Side-chain changes in a minibinder against a Cyclobacterium redoxin

The target is a redoxin family protein from Cyclobacterium, possibly a single domain of it: MVFFLWAFVAYGQKITNLELVDAFTGQRISTSKQGAAKTMVFVFTSMNCPFAKLYEDRILALHQKYGNEDLAFALVNPHAWMETENQAQMQQLHWARQAGIPFLMDPDQTFTRMCGAKKIPEAVVISSGPTGYSIVYQGAIDNNAQSAESVSVPYLNNAIQDILDRRRPGPAATRAVGCTIRPIH

The starting design is a 66-residue minibinder: MEELIEEFLERVREQVENFEEYLEDAKEEPDPENLSPENIAKFLKEAIEMLENSLKFLIKRLKEQQ

Structure prediction before any mutation:
């Protein structure tokens, strides 16, 4: 018997549901609850990474283009264990609050480790399937953090479009560039 | 007091590391605009603003220790 258990290794890591606190509202938000949005787009970000700041208009544009009740966006802070919330930094994230994009805190990095995220920003796209949610894309938002005008490959946009067209993203993984996620230890 | 100052110093170290990662990325991405004075200044301006916010927070918390 060919080991069909790993014939679909490229389909992505399974994601079990977690409850994370949205720093904007104080409410607990499910990452991957059955019956929720079919696709979830997570962007790892923090309050102290200039790479994430450079991408904020592009994240907002993707949310405006694709976001709805069935394709939801969220920011995830893997540095919540080392970042103390303050008013000035939360004001820098006002664009996400106004757009209805939650800012999920991952202070024990359980969700970060489950996704295998390494960078800020890093996108992790999960889709609901028969056995729950799985990662279908992971990597960079695009191929040029420093200049939106110099982008030649909009990786995240293309991945979302493939998913909406019921295709596997090609590529399913790219190299994220940004601030290195600092582990708790 | 020492704990709060150490927290701020860590924010400073973090921004140094972030800029080092920016420079390393520019070596691996052969777009010369990535090293233009404008793009370097844009990155550093964001880092400086983040440090200014951290400093305001430090000062506020030190005053609260009265």
């Amino acid at each position: 018997m060919v080991f069909f258990l790993w014939a679909f290794v490229a389909y992505g890591q399974k994601i079990t549901n977690l409850e994370l606190v949205d720093a904007f509202t104080g409410q607990r938000i499910s990452t991957s609850k059955q019956g929720a949005a079919k696709t979830m787009v997570f962007v790892f970000t923090s309050m102290n990474c200039p790479f994430a700041k450079l991408y904020e208009d592009r994240i907002l544009a993707l949310h405006q283009k694709y976001g709805n009740e069935d394709l939801a966006f969220a920011l995830v802070n893997p540095h919540a264990w080392m970042e103390t919330e303050n008013q000035a930094q939360m004001q820098q994230l006002h664009w996400a609050r106004q757009a209805g994009i939650p800012f999920l805190m991952d202070p024990d990095q359980t969700f970060t480790r489950m996704c295998g995220a390494k960078k800020i920003p890093e996108a992790v796209v999960i889709s609901s399937g028969p056995t729950g949610y799985s990662i279908v894309y992971q990597g960079a938002i695009d191929n040029n953090a420093q200049s939106a005008e110099s982008v030649s490959v909009p990786y995240l946009n293309n991945a979302i479009q493939d998913i909406l067209d019921r295709r596997r993203p090609g590529p399913a993984a790219t190299r994220a560039v940004g601030c290195t996620i600092r582990p708790i230890h | 007091m020492e704990e709060l100052i150490e927290e701020f110093l860590e924010r400073v170290r973090e921004q140094v590391e972030n800029f080092e990662e920016y420079l390393e990325d520019a070596k691996e991405e052969p777009d010369p605009e990535n090293l233009s004075p404008e793009n370097i200044a844009k990155f550093l301006k964001e880092a400086i603003e983040m440090l200014e916010n951290s400093l305001k927070f430090l000062i506020k918390r030190l005053k609260e220790q009265q």

The site centres on the target's helical residues Pro50, Phe51, Lys53 and Leu54, flanked by loops carrying Asn48, Asn144, Gln146 and the stretch from Arg175 to Arg182. The binder meets it with two helices and their connecting loop. All structures here are computed, as is every judgement of whether binding rises, falls or holds; nothing is measured. Each trial alters the incumbent, the best design so far, and is compared with it.

Consider first Glu46Ile, in the binder's second helix, where the glutamate rests against the target's Pro50 and Lys53. The change is predicted to improve binding. Isoleucine keeps those neighbours and also reaches the target's Leu54, so a branched hydrocarbon probably suits this largely nonpolar patch better than a carboxylate. The binder's Asn18 and Glu21 lose hydrogen bonds to the target backbone, but Glu14 is no longer close to the target's like-charged Glu83. Glu46Ile is carried forward.

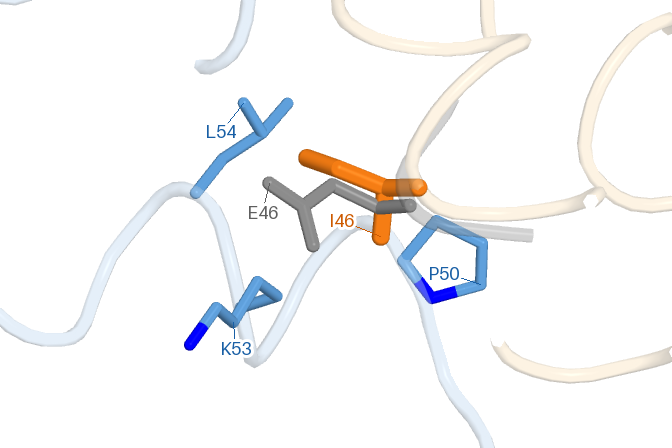
Glu46Ile, with the old side chain in gray, the new one in orange, and the target's Pro50, Lys53 and Leu54 in blue. Throughout, dashed lines are the polar contacts of just the one model drawn; some don't hold up in repeat predictions, and the text doesn't count them.

Asn18Leu replaces a first-helix residue that touches the target's Pro50 and Cys179. The variant's predicted affinity falls sharply. Leucine trades Pro50 for Phe51, while the binder's Glu21 comes away from the target's Phe51 and Val177. The bulkier, nonpolar side chain may fit poorly here and crowd out its neighbour.

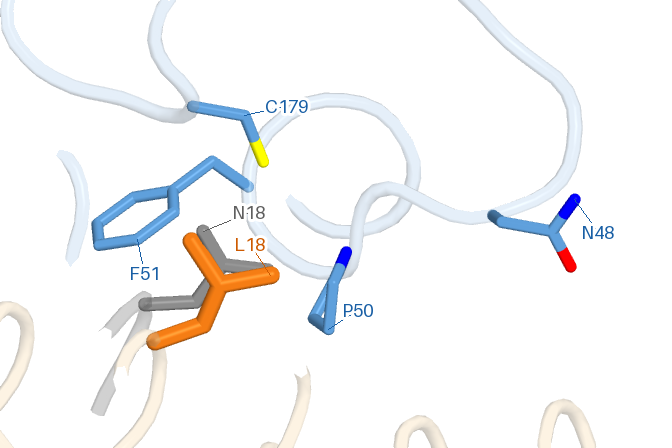
Asn18Leu beside the target's Asn48, Pro50, Phe51 and Cys179.

Asn34Asp falls in the binder's loop, where asparagine hydrogen-bonds to the target's Asn144 and lies against Gln146. The mutant should bind less avidly than the incumbent. Aspartate only grazes those residues, and the binder's Tyr22 and Asp25 lose their hydrogen bonds to Gln146. A negative charge here may unsettle the surrounding polar network.

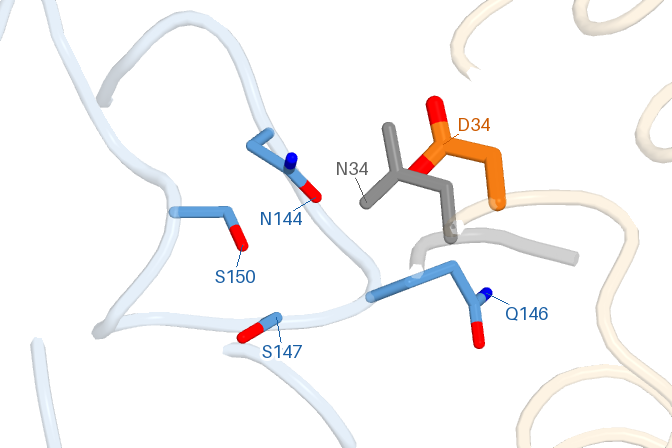
Asn34Asp with the target's Asn144, Gln146, Ser147 and Ser150.

The next trial pairs Ala26Arg, in the first helix against the target's Gln146, with Lys42Ser, in the second against its Leu54. Swapping in both is expected to leave a much weaker binder. Arginine finds no lasting partner, serine hardly reaches Leu54, and the binder's Tyr22 loses its backbone hydrogen bond to Gln146. Too much bulk at 26 or too little reach at 42 could be responsible.

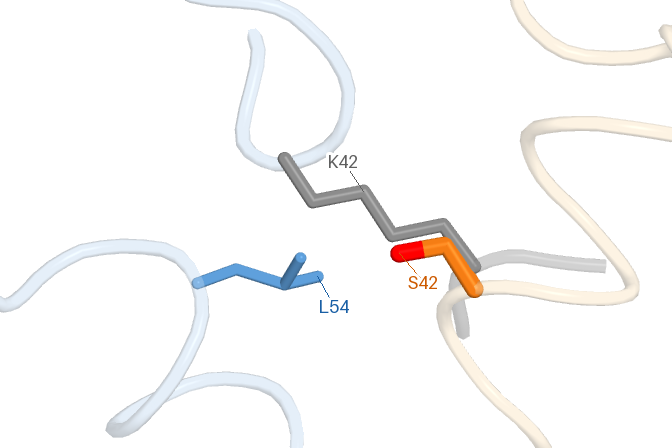
Lys42Ser next to the target's Leu54.

Tyr22Phe and Asp25Ser both lie in the first helix. The tyrosine sits against the target's Phe51 and Gln146, hydrogen-bonding to the latter through the backbone, and the aspartate hydrogen-bonds to Gln146 and touches Val177. In the computational screen, the pair is predicted to strengthen binding. The new residues keep the same contacts, so these do not explain the gain. Shedding a hydroxyl or a charge may make burial cheaper, though neither change can be credited alone. Both join Ile46 in the incumbent.

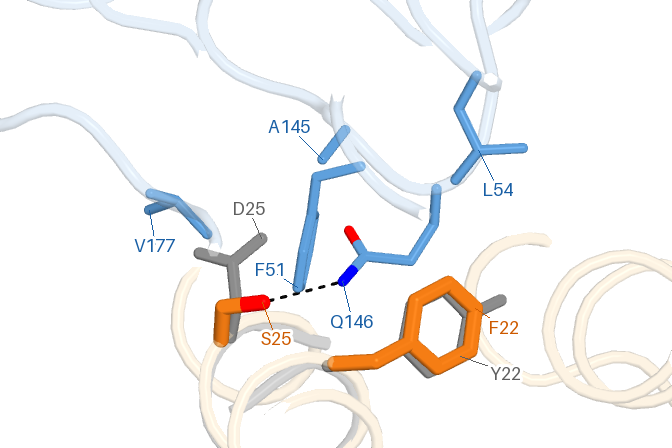
Tyr22Phe and Asp25Ser among the target's Phe51, Leu54, Ala145, Gln146 and Val177.

Now take Glu14Pro together with Asn18Leu. The glutamate, in the first helix, forms a salt bridge with the target's Arg182, and the asparagine still touches its Pro50 and Cys179. This combination is modelled to worsen binding greatly. The binder shifts on the target, proline makes no stable contact, and leucine merely brushes Arg182. Proline tends to disrupt helices, but Asn18Leu is already costly alone, so the proline's share is unclear.

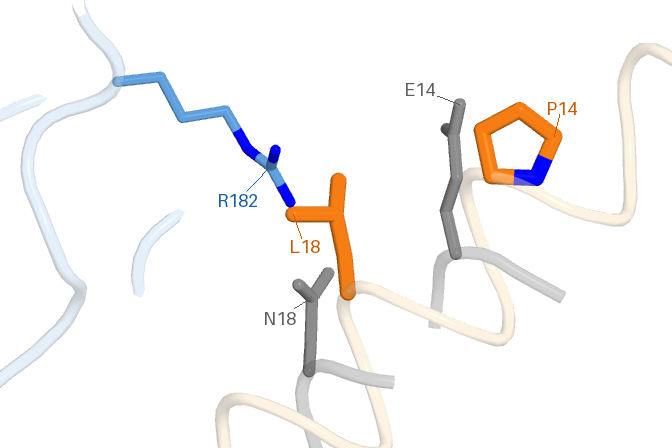
Asn18Leu and Glu14Pro near the target's Arg182, with the old binder laid onto the new pose.

Met50Ile alters a second-helix residue lying over the target's Asn48, Cys49 and Pro50. Predicted affinity is essentially maintained. Isoleucine covers the same residues, suggesting that either hydrophobic shape serves. The incumbent keeps its methionine.

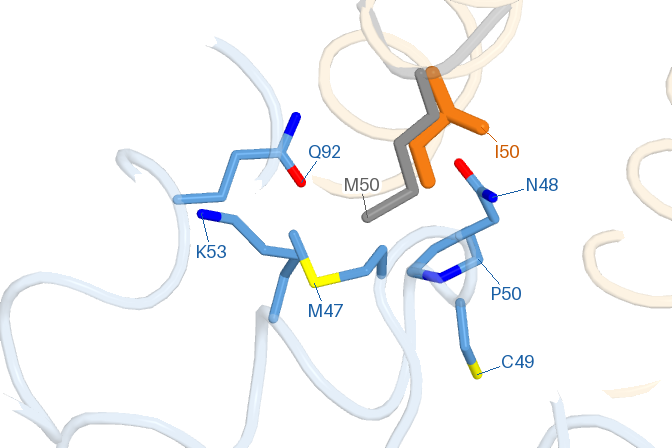
Met50Ile facing the target's Met47, Asn48, Cys49, Pro50, Lys53 and Gln92.

Phe22Asn replaces the ring that rests on the target's Phe51 and Gln146. This mutant should hold the target less tightly than the incumbent. Asparagine still touches Phe51 and adds a hydrogen bond to Gln146, but no longer packs against that glutamine. The broad aromatic surface, which tyrosine also supplies, seems worth more than the extra bond.

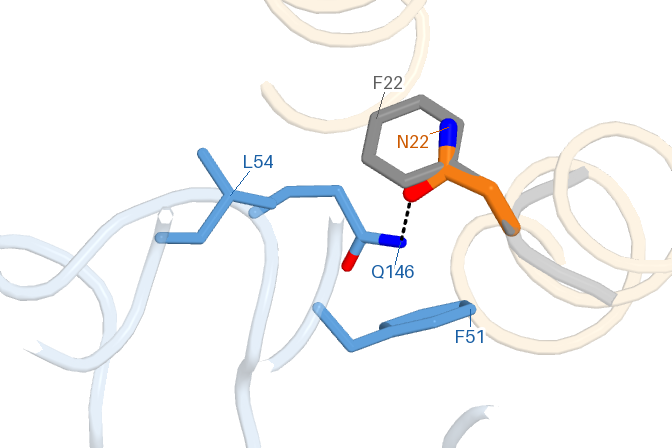
Phe22Asn with the target's Phe51, Leu54 and Gln146.

Met50Ile returns with Ser54Asn, a turn further along the second helix, where serine just grazes the target's Asn48. Making both swaps is expected to leave an about equally good binder. Isoleucine keeps the methionine's contacts, and asparagine gains a hydrogen bond to Asn48. That bond may do little more than replace one to water, and neither change is kept.

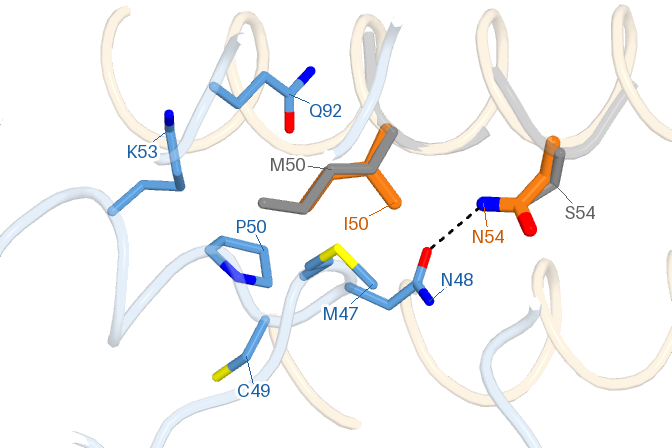
Met50Ile and Ser54Asn near the target's Met47, Asn48, Cys49, Pro50, Lys53 and Gln92.

Glu10Asp shortens a first-helix side chain that has no regular contact with the target. The calculations predict binding to be virtually unchanged. Aspartate has no steady partner either, as one might expect of a conservative change outside the interface.

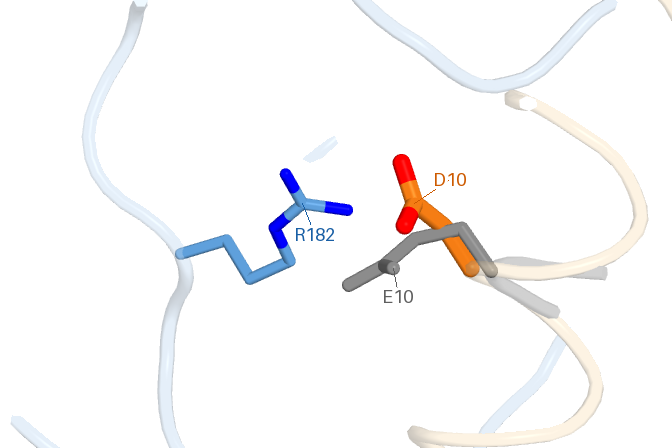
Glu10Asp and the target's Arg182.

Next consider Glu29Thr, at a loop position that skims the target's Asn143, combined with Met50Ile over its Asn48, Cys49 and Pro50. The pair is predicted to leave binding about where it is. Threonine lightly touches Asn143 and Asn144, and isoleucine sits as before. The binder's Glu21 picks up a salt bridge to the target's Arg175, with no evident benefit.

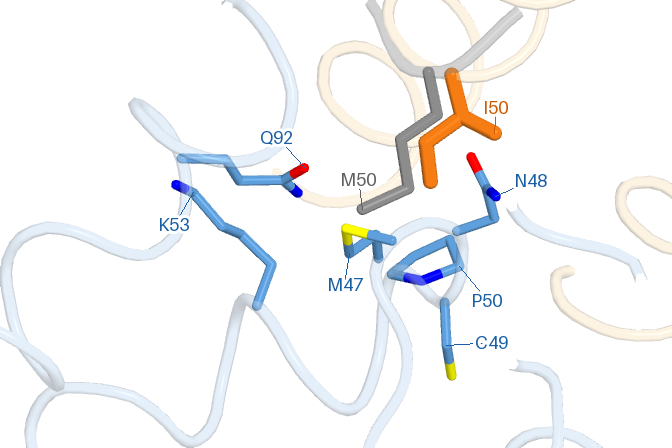
Met50Ile against the target's Met47, Asn48, Cys49, Pro50, Lys53 and Gln92.

Glu21Tyr and Lys42Val change one residue in each helix: the glutamate lies on the target's Phe51 and Val177, the lysine on its Leu54. The variant's computed affinity drops steeply. The binder settles into a different pose, with tyrosine on the target's Thr180 and Arg182 and valine on Phe51, Leu54 and Gln146. The binder's Gln15 and Asn18 leave the target's Pro50, and Glu14 loses its salt bridge. The new contacts apparently cannot make up for the displaced first helix, though either change could be the cause.

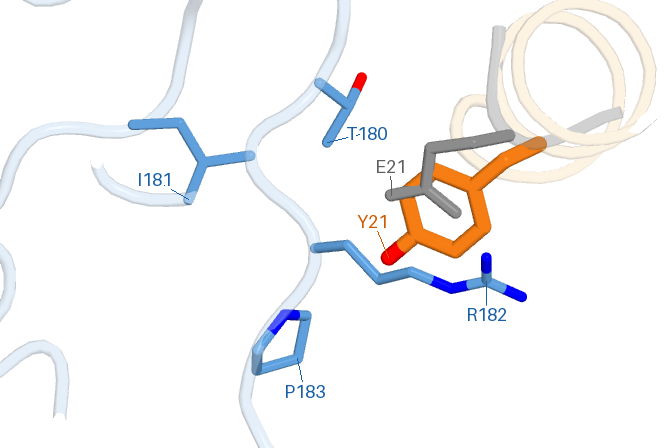
Glu21Tyr by the target's Thr180, Ile181, Arg182 and Pro183, with the old binder laid onto the new pose.

Glu14Gln neutralises a salt-bridge partner of the target's Arg182, while Phe43Asp replaces a second-helix ring set against its Pro50, Phe51 and Leu54. The double mutant should bind far less avidly than the incumbent. The binder cannot be placed with confidence, so its new contacts are unknown. A charge facing the hydrophobic patch is a plausible cause, but the two changes are not separated.

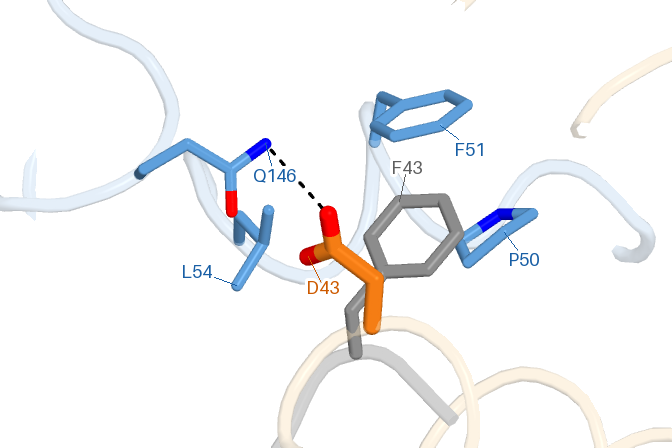
Phe43Asp with the target's Pro50, Phe51, Leu54 and Gln146.

Glu28Arg and Lys42Glu each reverse a charge. Glu28, late in the first helix, forms a salt bridge with the target's Arg175, and Lys42 leans on its Leu54. Swapping in the pair is predicted to give a binder of much the same strength. The new arginine lies against Arg175 despite the like charge, and the new glutamate still reaches Leu54. Unless the effects cancel, this salt bridge is dispensable and position 42 cares little about the sign of its charge. The incumbent stands.

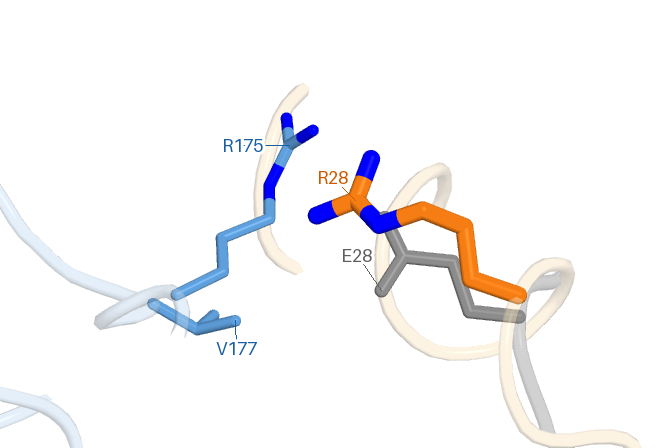
Glu28Arg beside the target's Arg175 and Val177.

Asn34Ala removes the loop side chain that engages the target's Asn144 and Gln146, and Phe57Asp alters a second-helix residue with no persistent target contact in the incumbent. In the screen, the pair is predicted to leave binding roughly unchanged. Alanine only skims the target's Asn144, Gln146 and Ser150, aspartate has no steady partner, and the binder's Glu29 now rests on Asn144. This suggests that the earlier cost of Asn34Asp owes more to added charge than to a lost hydrogen bond.

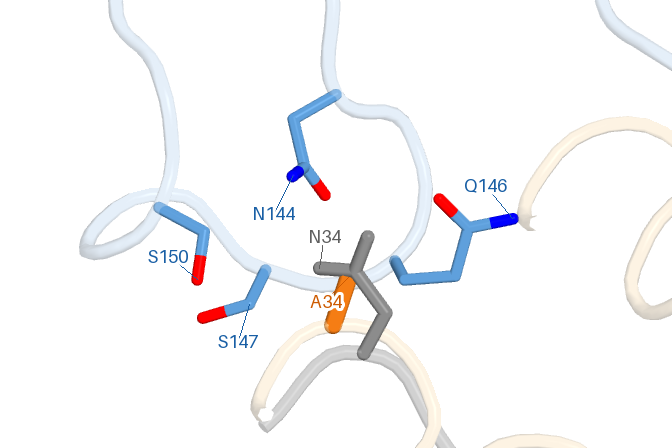
Asn34Ala with the target's Asn144, Gln146, Ser147 and Ser150.

Consider Ala47Ser, in the second helix, where alanine is in faint contact with the target's Pro50. The change is modelled to have little effect on binding. Serine touches Pro50 just as lightly, so there seems to be room for a small hydroxyl but nothing to gain from it.

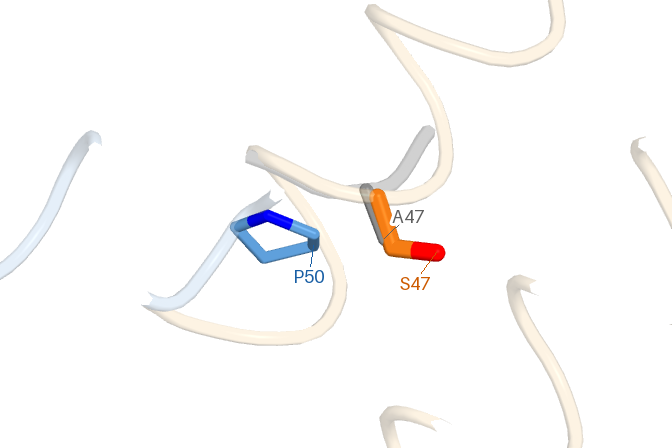
Ala47Ser near the target's Pro50.

The best design overall carries Tyr22Phe, Asp25Ser and Glu46Ile. It is predicted to bind far better than the starting design, with a confidently modelled interface. Its sequence is: MEELIEEFLERVREQVENFEEFLESAKEEPDPENLSPENIAKFLKIAIEMLENSLKFLIKRLKEQQ

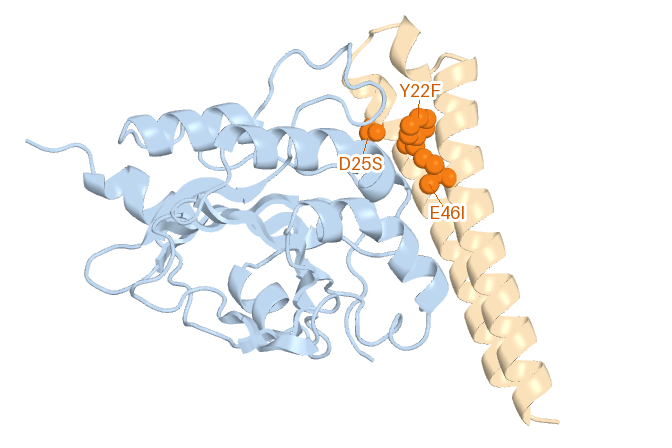
The final complex, with the target in pale blue, the binder in pale orange, and side chains that differ from the start as orange spheres.

For this target, the predictions favor nonpolar cover over Pro50, Phe51 and Leu54. On the binder, that means isoleucine rather than glutamate at 46, an aromatic ring at 22, methionine or isoleucine at 50, and probably the phenylalanine at 43. Around the target's Gln146 they favor small, uncharged binder residues: serine at 25, alanine at 26, and asparagine or alanine at 34. Along the binder's first helix, they favor keeping Asn18 against the target's Pro50 and Cys179, Glu21 against Phe51 and Val177, and Glu14 paired with Arg182. Binder position 42 appears to accept a long side chain of either charge, and positions 10, 28, 29, 47, 54 and 57 tolerate the changes tried. The support for 14, 21, 25, 26, 42 and 43 comes only from paired changes and is less certain.

The clearest things to avoid in the binder are leucine at 18, asparagine at 22 and aspartate at 34. The predictions also argue, more tentatively, against proline at 14, bulky residues at 21 or 26, short ones at 42, and a charge at 43.